Student: The target is a DUF2771 domain-containing protein from Streptomycetaceae, possibly just one domain of it: MTIRRSAAAVGAVAFGLFALSACTKPTPLATVTVGKTSVHTEAACYDNGKSLSTADFTKCLNSTPSETVDVSSGDTVHVGVDPAIADKGWVVVVDQQGASGRLTSTYHTFSPDLVNQFFTDSSTGQQKTKVTLTIVENSGAQSYQGVWHFALQLKG

The starting design is an 86-residue minibinder: MSLKELARALKNAKKKDQKMYVQQIIDYVENNDISNKQMDEVIAVIDKIKDKALMRELVYFLMYFVKKNPDKIDPSFFVRLHLLLQ

In silico complex, binder last:
């Protein structure tokens, strides 16, 4: 009997190293920055830059944002996108409000006055405390390449 | 005519006739409950409208309709409509 526990421990370490090397191919990223806080996310849907079907696009538009960014009165909201998104063109929508036209830059800002409008329900005039900021990569016509979401949470 | 038949007629119409079908679509939507499927069918043919001003008129009307009916129509249609204006 020559088997030692030390050999088993070495095998367990090697197994643990293989488990840690999970490979994923990230989508292009979108980033929201408010004050000192910067949050990024992968797309809710993206198919290597190919156009999404209308069904897939709709499903992703209705998905729940995985990231939340706190916003205070008087804040500027900064939006950044990876070059792959900017190269195709992108549009920002906040709930039921078209927040931008078509953008081809990697960066866009929303003034405090526009940010305050994000939290105003256009139907009732009432203040909302949580809205969804949506970024759509859109190369033209009805051709959509990806969807990114952030929840914006209004804080005092 | 049904909303699906109106959308098909709009798609197949000559430029001069498209205004009539757009107006009939608007009238239908104003006077009837419509489903998400019917909205899909209308949006699918908007890029067949040859007159840009007429196309924008229908898109703005539908965007307003979606905003006013959040419990009846999928809010995601607002995004699809807004992108048509870009």
């Amino acid at each position: 009997m020559t088997i030692r526990r030390s050999a088993a421990a070495v095998g367990a370490v090697a197994f643990g190293l293989f488990a840690l090397s999970a490979c994923t191919k990230p989508t292009p990223l979108a980033t929201v920055t408010v004050g000192k806080t910067s949050v990024h996310t992968e797309a809710a849907c993206y198919d290597n830059g190919k156009s999404l079907s209308t069904a897939d696009f709709t499903k992703c538009l209705n998905s729940t944002p995985s990231e939340t960014v706190d916003v205070s009165s008087g804040d500027t909201v900064h939006v950044g996108v990876d070059p792959a998104i900017a190269d195709k063109g992108w549009v920002v929508v906040v709930d039921q409000q078209g927040a931008s036209g078509r953008l081809t830059s990697t960066y866009h800002t929303f003034s405090p006055d526009l940010v305050n409008q994000f939290f105003t329900d256009s139907s009732t005039g009432q203040q909302k405390t949580k809205v969804t900021l949506t970024i759509v990569e859109n190369s033209g016509a009805q051709s959509y390449q990806g969807v990114w979401h952030f929840a914006l949470q209004l804080k005092g | 005519m049904s909303l699906k038949e109106l959308a098909r007629a709009l798609k197949n119409a000559k430029k001069k006739d498209q205004k009539m079908y757009v107006q009939q679509i608007i009238d239908y939507v104003e006077n009837n409950d419509i489903s998400n499927k019917q909205m899909d069918e209308v949006i699918a043919v908007i890029d067949k409208i040859k007159d840009k001003a007429l196309m924008r008129e229908l898109v703005y009307f539908l965007m307003y309709f979606v905003k006013k009916n959040p419990d009846k129509i999928d809010p995601s249609f607002f995004v699809r409509l807004h992108l048509l204006l870009q």

Where do they meet?

Tutor: Mostly along the binder's fifth helix. It covers a hydrophobic patch formed by the target's helical residues F57 and L61 and its strand residues V91, V93, V136 and Y144. Polar target residues border the patch, including N62 and the loop glutamines Q96, Q97 and Q142. All structures and effects on binding here are computed predictions, not measurements.

Student: Take K to Q at position 67 of the binder. Which is predicted to bind more tightly, this variant or the baseline, meaning the best design so far?

Tutor: The baseline, by a wide predicted margin. K67, in the binder's fourth helix, rests against target Q96. Glutamine is shorter and uncharged, and with it the binder cannot be placed reliably. Lysine's reach or charge may matter.

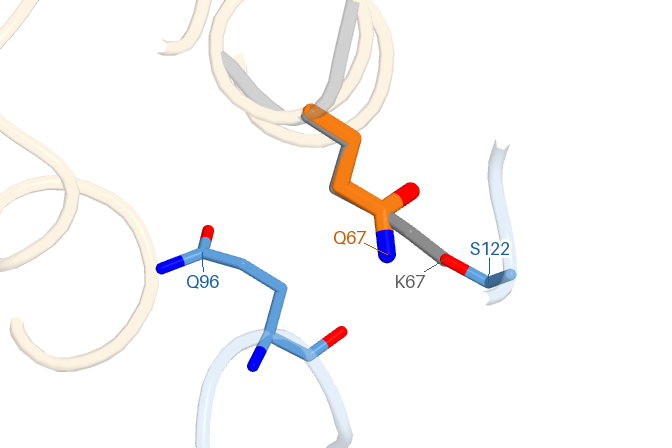
K to Q at position 67, overlaid on the earlier pose near target Q96 and S122, with the old side chain gray, the new one orange and target residues blue. Only one of the repeated predictions is pictured each time, with dashes for its possible hydrogen bonds; only those that persist from model to model count as bonds in the text.

Student: Is weaker binding expected from R to T at position 80?

Tutor: Yes, much weaker binding is predicted. R80, in the binder's fifth helix, lies against target F57, while the variant has no dependable pose. Threonine probably cannot cover that ring as the long arginine does, and it is less suited to a helix.

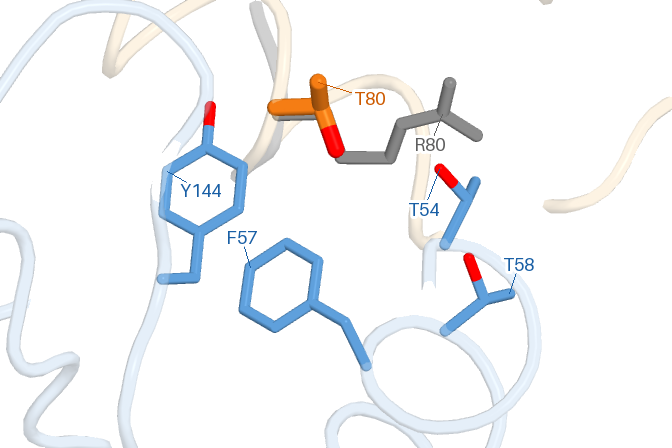
R to T at position 80, with target T54, F57, T58 and Y144.

Student: What's the binding outcome of V to M at position 79?

Tutor: A large predicted reduction. The binder's V79 nestles against target L61 and V93, and methionine leaves the docking uncertain. Both side chains are hydrophobic, so the longer one may simply not fit.

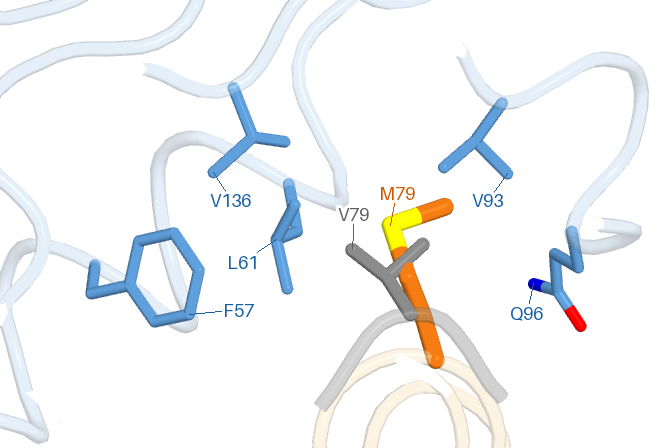
V to M at position 79, with target F57, L61, V93, Q96 and V136.

Student: How does D to A at position 74 fare against the baseline?

Tutor: About equally in the prediction, so the baseline stays. D74, in a binder loop, hydrogen-bonds to target N62. Alanine makes no lasting contact, but binder S76 picks up a bond to N62, which may compensate.

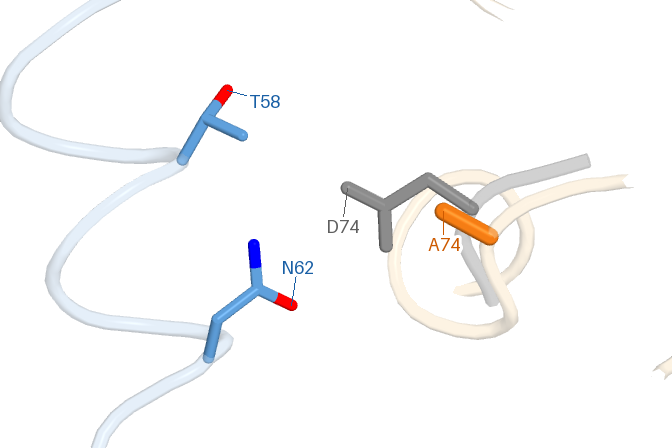
D to A at position 74, with target T58 and N62.

Student: Compare V to L at position 79 with the baseline: which is expected to bind more tightly?

Tutor: The baseline is predicted to, by far. Valine's fit against target L61 and V93 again gives way to an uncertain pose. Leucine adds only one carbon and branches differently, so together with methionine it suggests that this spot needs valine's compact shape.

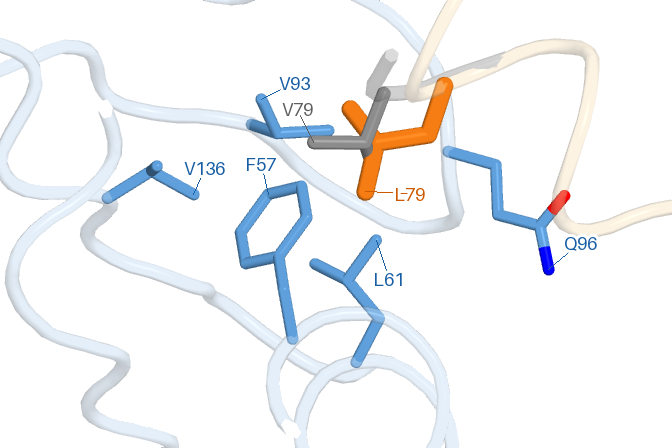
V to L at position 79, with target F57, L61, V93, Q96 and V136.

Student: Is the variant with S to M at position 76 expected to bind less well?

Tutor: Yes, weaker binding is expected. Near the start of the binder's fifth helix, methionine keeps serine's contact with target L61 and also reaches Q96. Some contacts appear elsewhere, but binder K67, D74 and F78 lose theirs with target Q96, N62 and V93, respectively. The extra bulk seems to shift the surrounding interface.

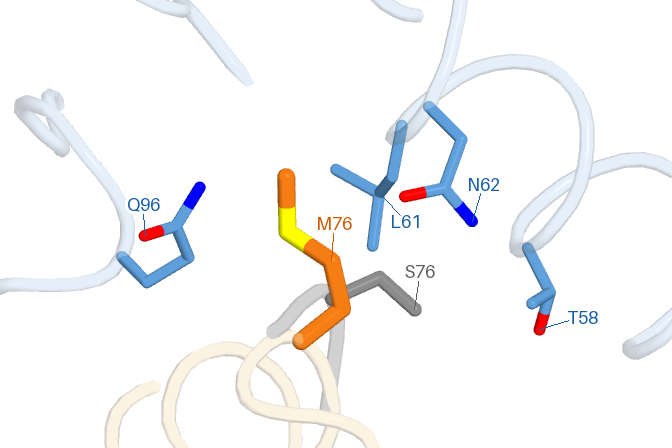
S to M at position 76, with target T58, L61, N62 and Q96.

Student: What does L to R at position 83 do to binding?

Tutor: A reduction is predicted. The binder's L83 sits among target F57, V91, V136, N138 and Y144. Arginine finds no stable partner, and the binder docks differently, probably because burying a charge in this largely nonpolar pocket is costly.

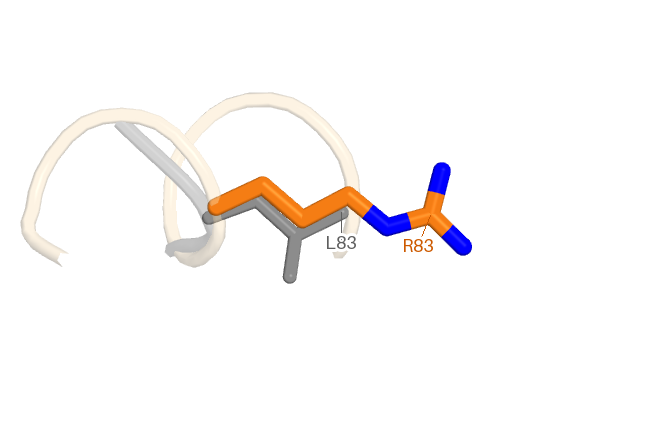
L to R at position 83, with the old binder laid onto the new pose and no target residue near enough to draw.

Student: How does V to F at position 66 fare?

Tutor: It is predicted to fare worse. V66, in the binder's fourth helix, only grazes target Q96, and phenylalanine holds no contact there. Despite gains elsewhere, binder K67 loses target Q96, and binder F78 loses target V93 and Q97. The large ring may displace its neighbours within the binder.

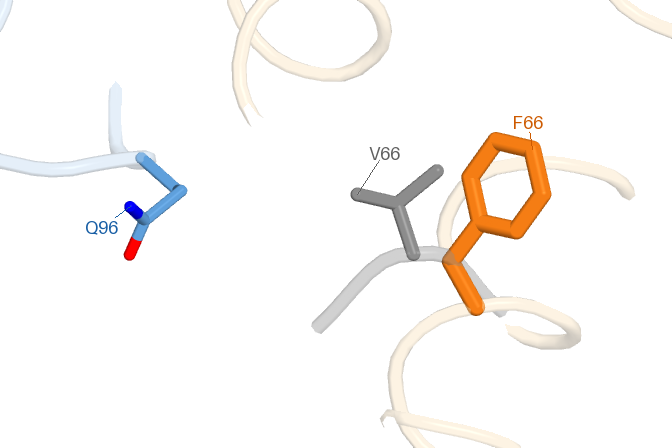
V to F at position 66, with target Q96.

Student: Which is expected to bind more tightly, the variant with A to S at position 44 or the baseline?

Tutor: The variant is predicted to, and it becomes the baseline. In the binder's third helix, A44 hardly reaches target Q142, whereas S44 hydrogen-bonds to it. That bond uses serine's backbone, so the benefit may come from how the helix settles. Contacts with target Q96 also rearrange: binder S76 and V79 gain them, while K67 and F78 lose theirs.

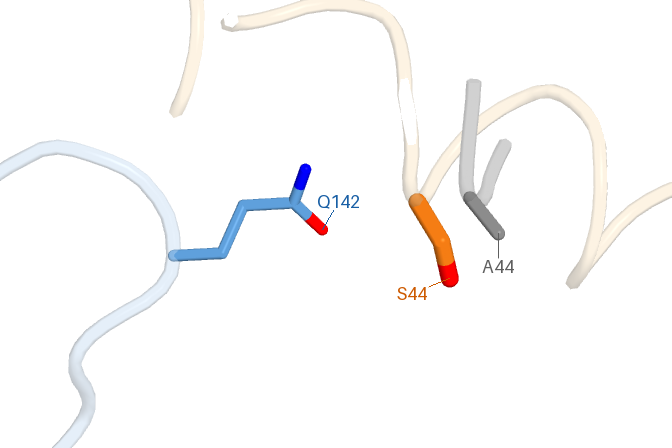
A to S at position 44, with target Q142.

Student: With S44 carried forward, is weaker binding expected from S to E at position 76?

Tutor: Yes, far weaker binding is predicted. Serine touches target L61 and bonds through its backbone to target Q96. Glutamate gives up both and leans on target N62, although binder L83 gains a contact with target V136. As with methionine, a longer side chain seems hard to accommodate, and the charge may add to the cost.

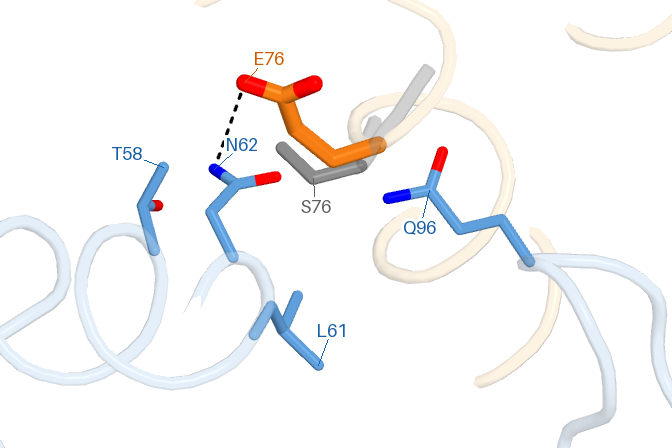
S to E at position 76, with target T58, L61, N62 and Q96.

Student: What's the binding outcome of Q to N at position 86?

Tutor: A predicted reduction. Q86, the binder's last residue, brushes target V91, S100, G101 and R102. The shorter asparagine sits more firmly against G101 and R102, so the contacts don't explain the loss.

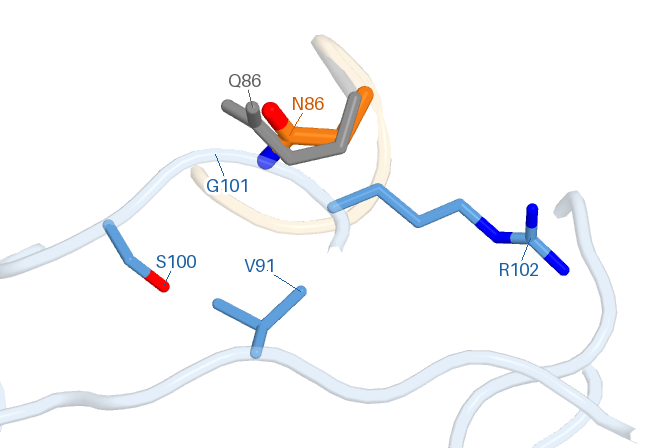
Q to N at position 86, with target V91, S100, G101 and R102.

Student: Could you describe how D to N at position 47 fares?

Tutor: Worse, as modelled. D47, in the binder's third helix, presses against target Q142. Asparagine only skims it, and the bond from binder S44 to Q142 disappears. Since the two side chains are similar in size, aspartate's charge or its ability to accept hydrogen bonds may help hold that glutamine in place.

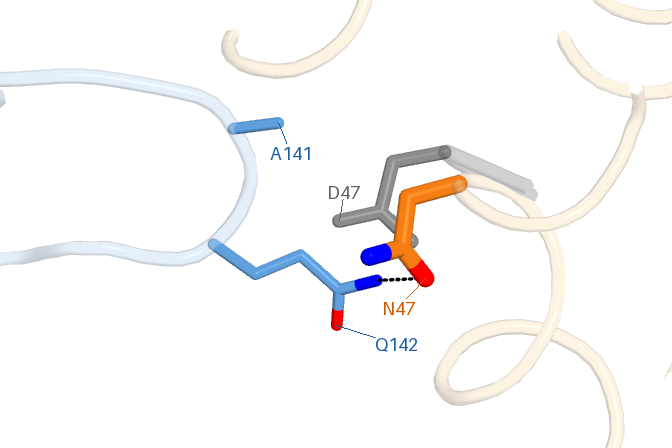
D to N at position 47, with target A141 and Q142.

Student: Compare L to R at position 84 with the baseline: which is predicted to bind more tightly?

Tutor: The baseline, by a large computed margin. L84, late in the binder's fifth helix, also lies against target Q142, and with arginine no convincing pose emerges. Even beside a polar residue, a nonpolar surface can be useful, and leucine may provide one for the glutamine's carbon chain.

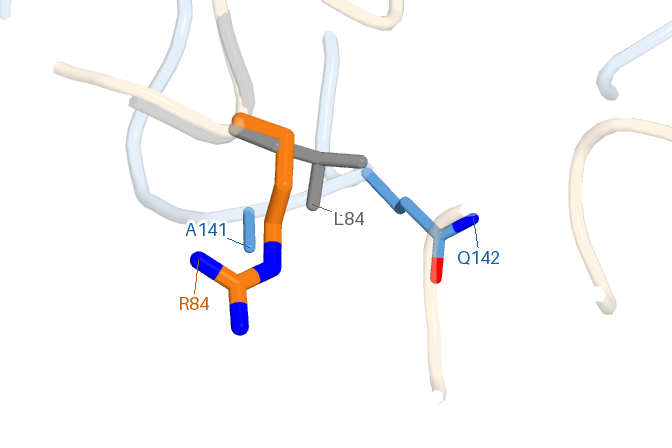
L to R at position 84, with target A141 and Q142.

Student: Is the variant with I to N at position 43 predicted to bind less well?

Tutor: Yes, much weaker binding is expected. The backbone at this third-helix position bonds to target Q142 either way, but binder S44 loses its bond to Q142, and binder S76 parts from target L61. Isoleucine's hydrophobic side chain may support the binder's own fold and so position other residues.

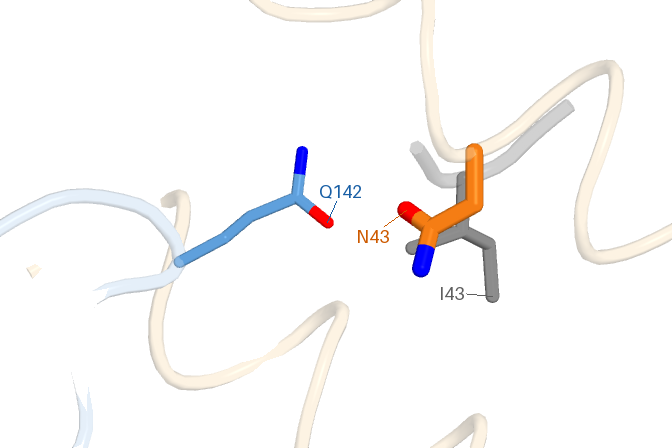
I to N at position 43, with target Q142.

Student: What's the outcome of K to Q at position 67, now that the baseline carries S44?

Tutor: Again a large predicted reduction. Here the binder's K67 hydrogen-bonds to target S122, and the replacement leaves the placement unresolved. Lysine is favored in both settings despite its different partners, which fits a role for its length or charge.

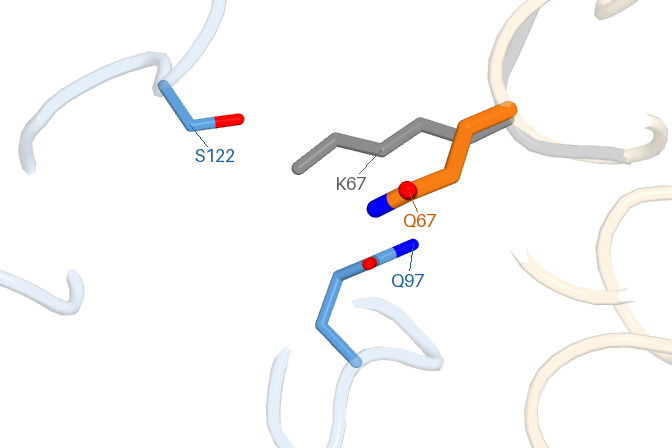
K to Q at position 67, overlaid on the earlier pose near target Q97 and S122.

Student: How does F to N at position 78 fare against the baseline?

Tutor: Far better in the prediction, and this variant becomes the baseline. F78, in the binder's fifth helix, rests against target Q97. Asparagine instead hydrogen-bonds to Q97 and to the backbone of target Q96. Its amide can both donate and accept hydrogen bonds, which probably suits this polar loop better than an aromatic ring does.

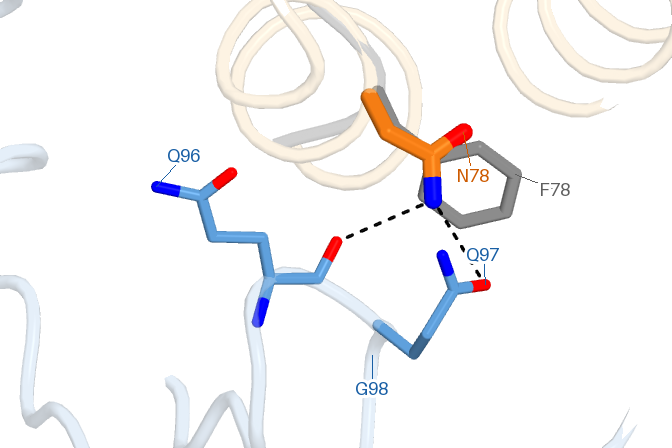
F to N at position 78, with target Q96, Q97 and G98.

Student: With S44 and N78 in place, is weaker binding expected from K to D at position 52?

Tutor: No, comparable binding is predicted, and the baseline stays. Neither residue holds a contact with the target from this part of the binder's fourth helix, which may be why reversing the charge is tolerated. Binder K67 does lose its bond to target S122, so that bond alone is unlikely to explain why K67 matters.

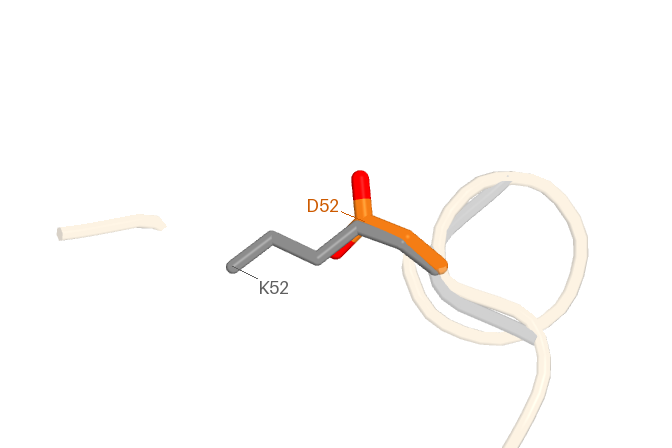
K to D at position 52, with no target residue near enough to draw.

Student: What's the binding outcome of I to V at position 34?

Tutor: No meaningful shift is predicted, so isoleucine is kept. The replacement trims one carbon from a side chain in a binder loop, and neither residue consistently touches the target.

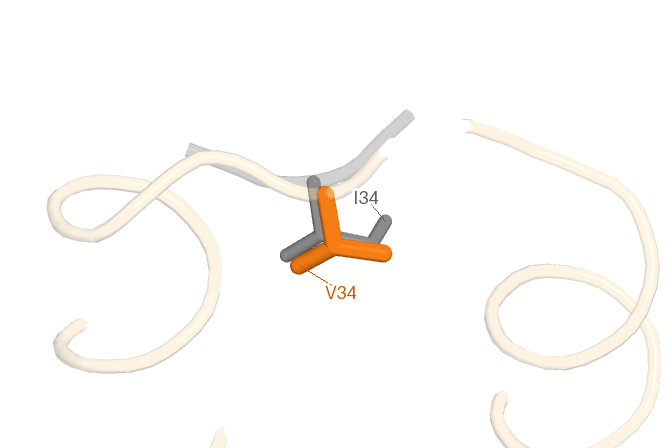
I to V at position 34, with no target residue near enough to draw.

Student: Which design comes out best overall?

Tutor: The one carrying A to S at position 44 and F to N at position 78. It is predicted to bind far better than the start, with a confidently modelled interface. Its sequence is: MSLKELARALKNAKKKDQKMYVQQIIDYVENNDISNKQMDEVISVIDKIKDKALMRELVYFLMYFVKKNPDKIDPSFNVRLHLLLQ

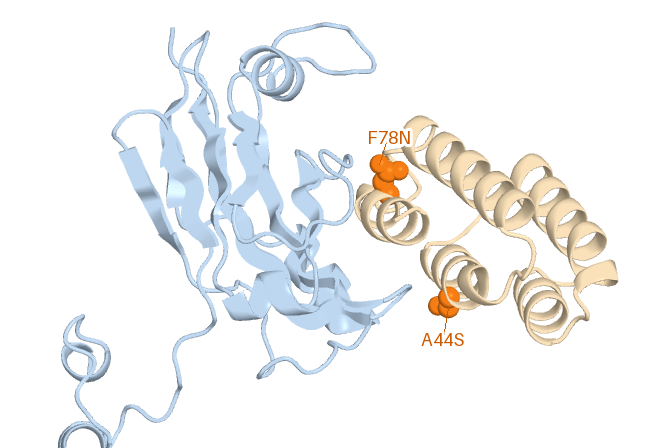
The whole final complex, with the target pale blue, the binder pale orange and the changed side chains, S44 and N78, as orange spheres.

Student: So what does this target want from a binder?

Tutor: The predictions favor a helix with closely fitted nonpolar residues at the centre of the interface. Binder V79 meets target L61 and V93, binder L83 fills the pocket around target F57, V91 and Y144, and the long binder R80 lies along target T54 and F57. At the edge, they favor a small serine at binder position 76 and an asparagine at 78 that can hydrogen-bond to the target's Q96 and Q97.

A second anchor is target Q142, held by the backbones of binder I43 and S44 together with binder D47 and L84. The predictions also favor keeping binder K67 and Q86, for less clear reasons, while binder positions 34, 52 and 74 tolerate the replacements tried. They argue against larger side chains at 66, 76 and 79, arginine in place of the leucines at 83 and 84, threonine at 80, and asparagine at 43 or 47.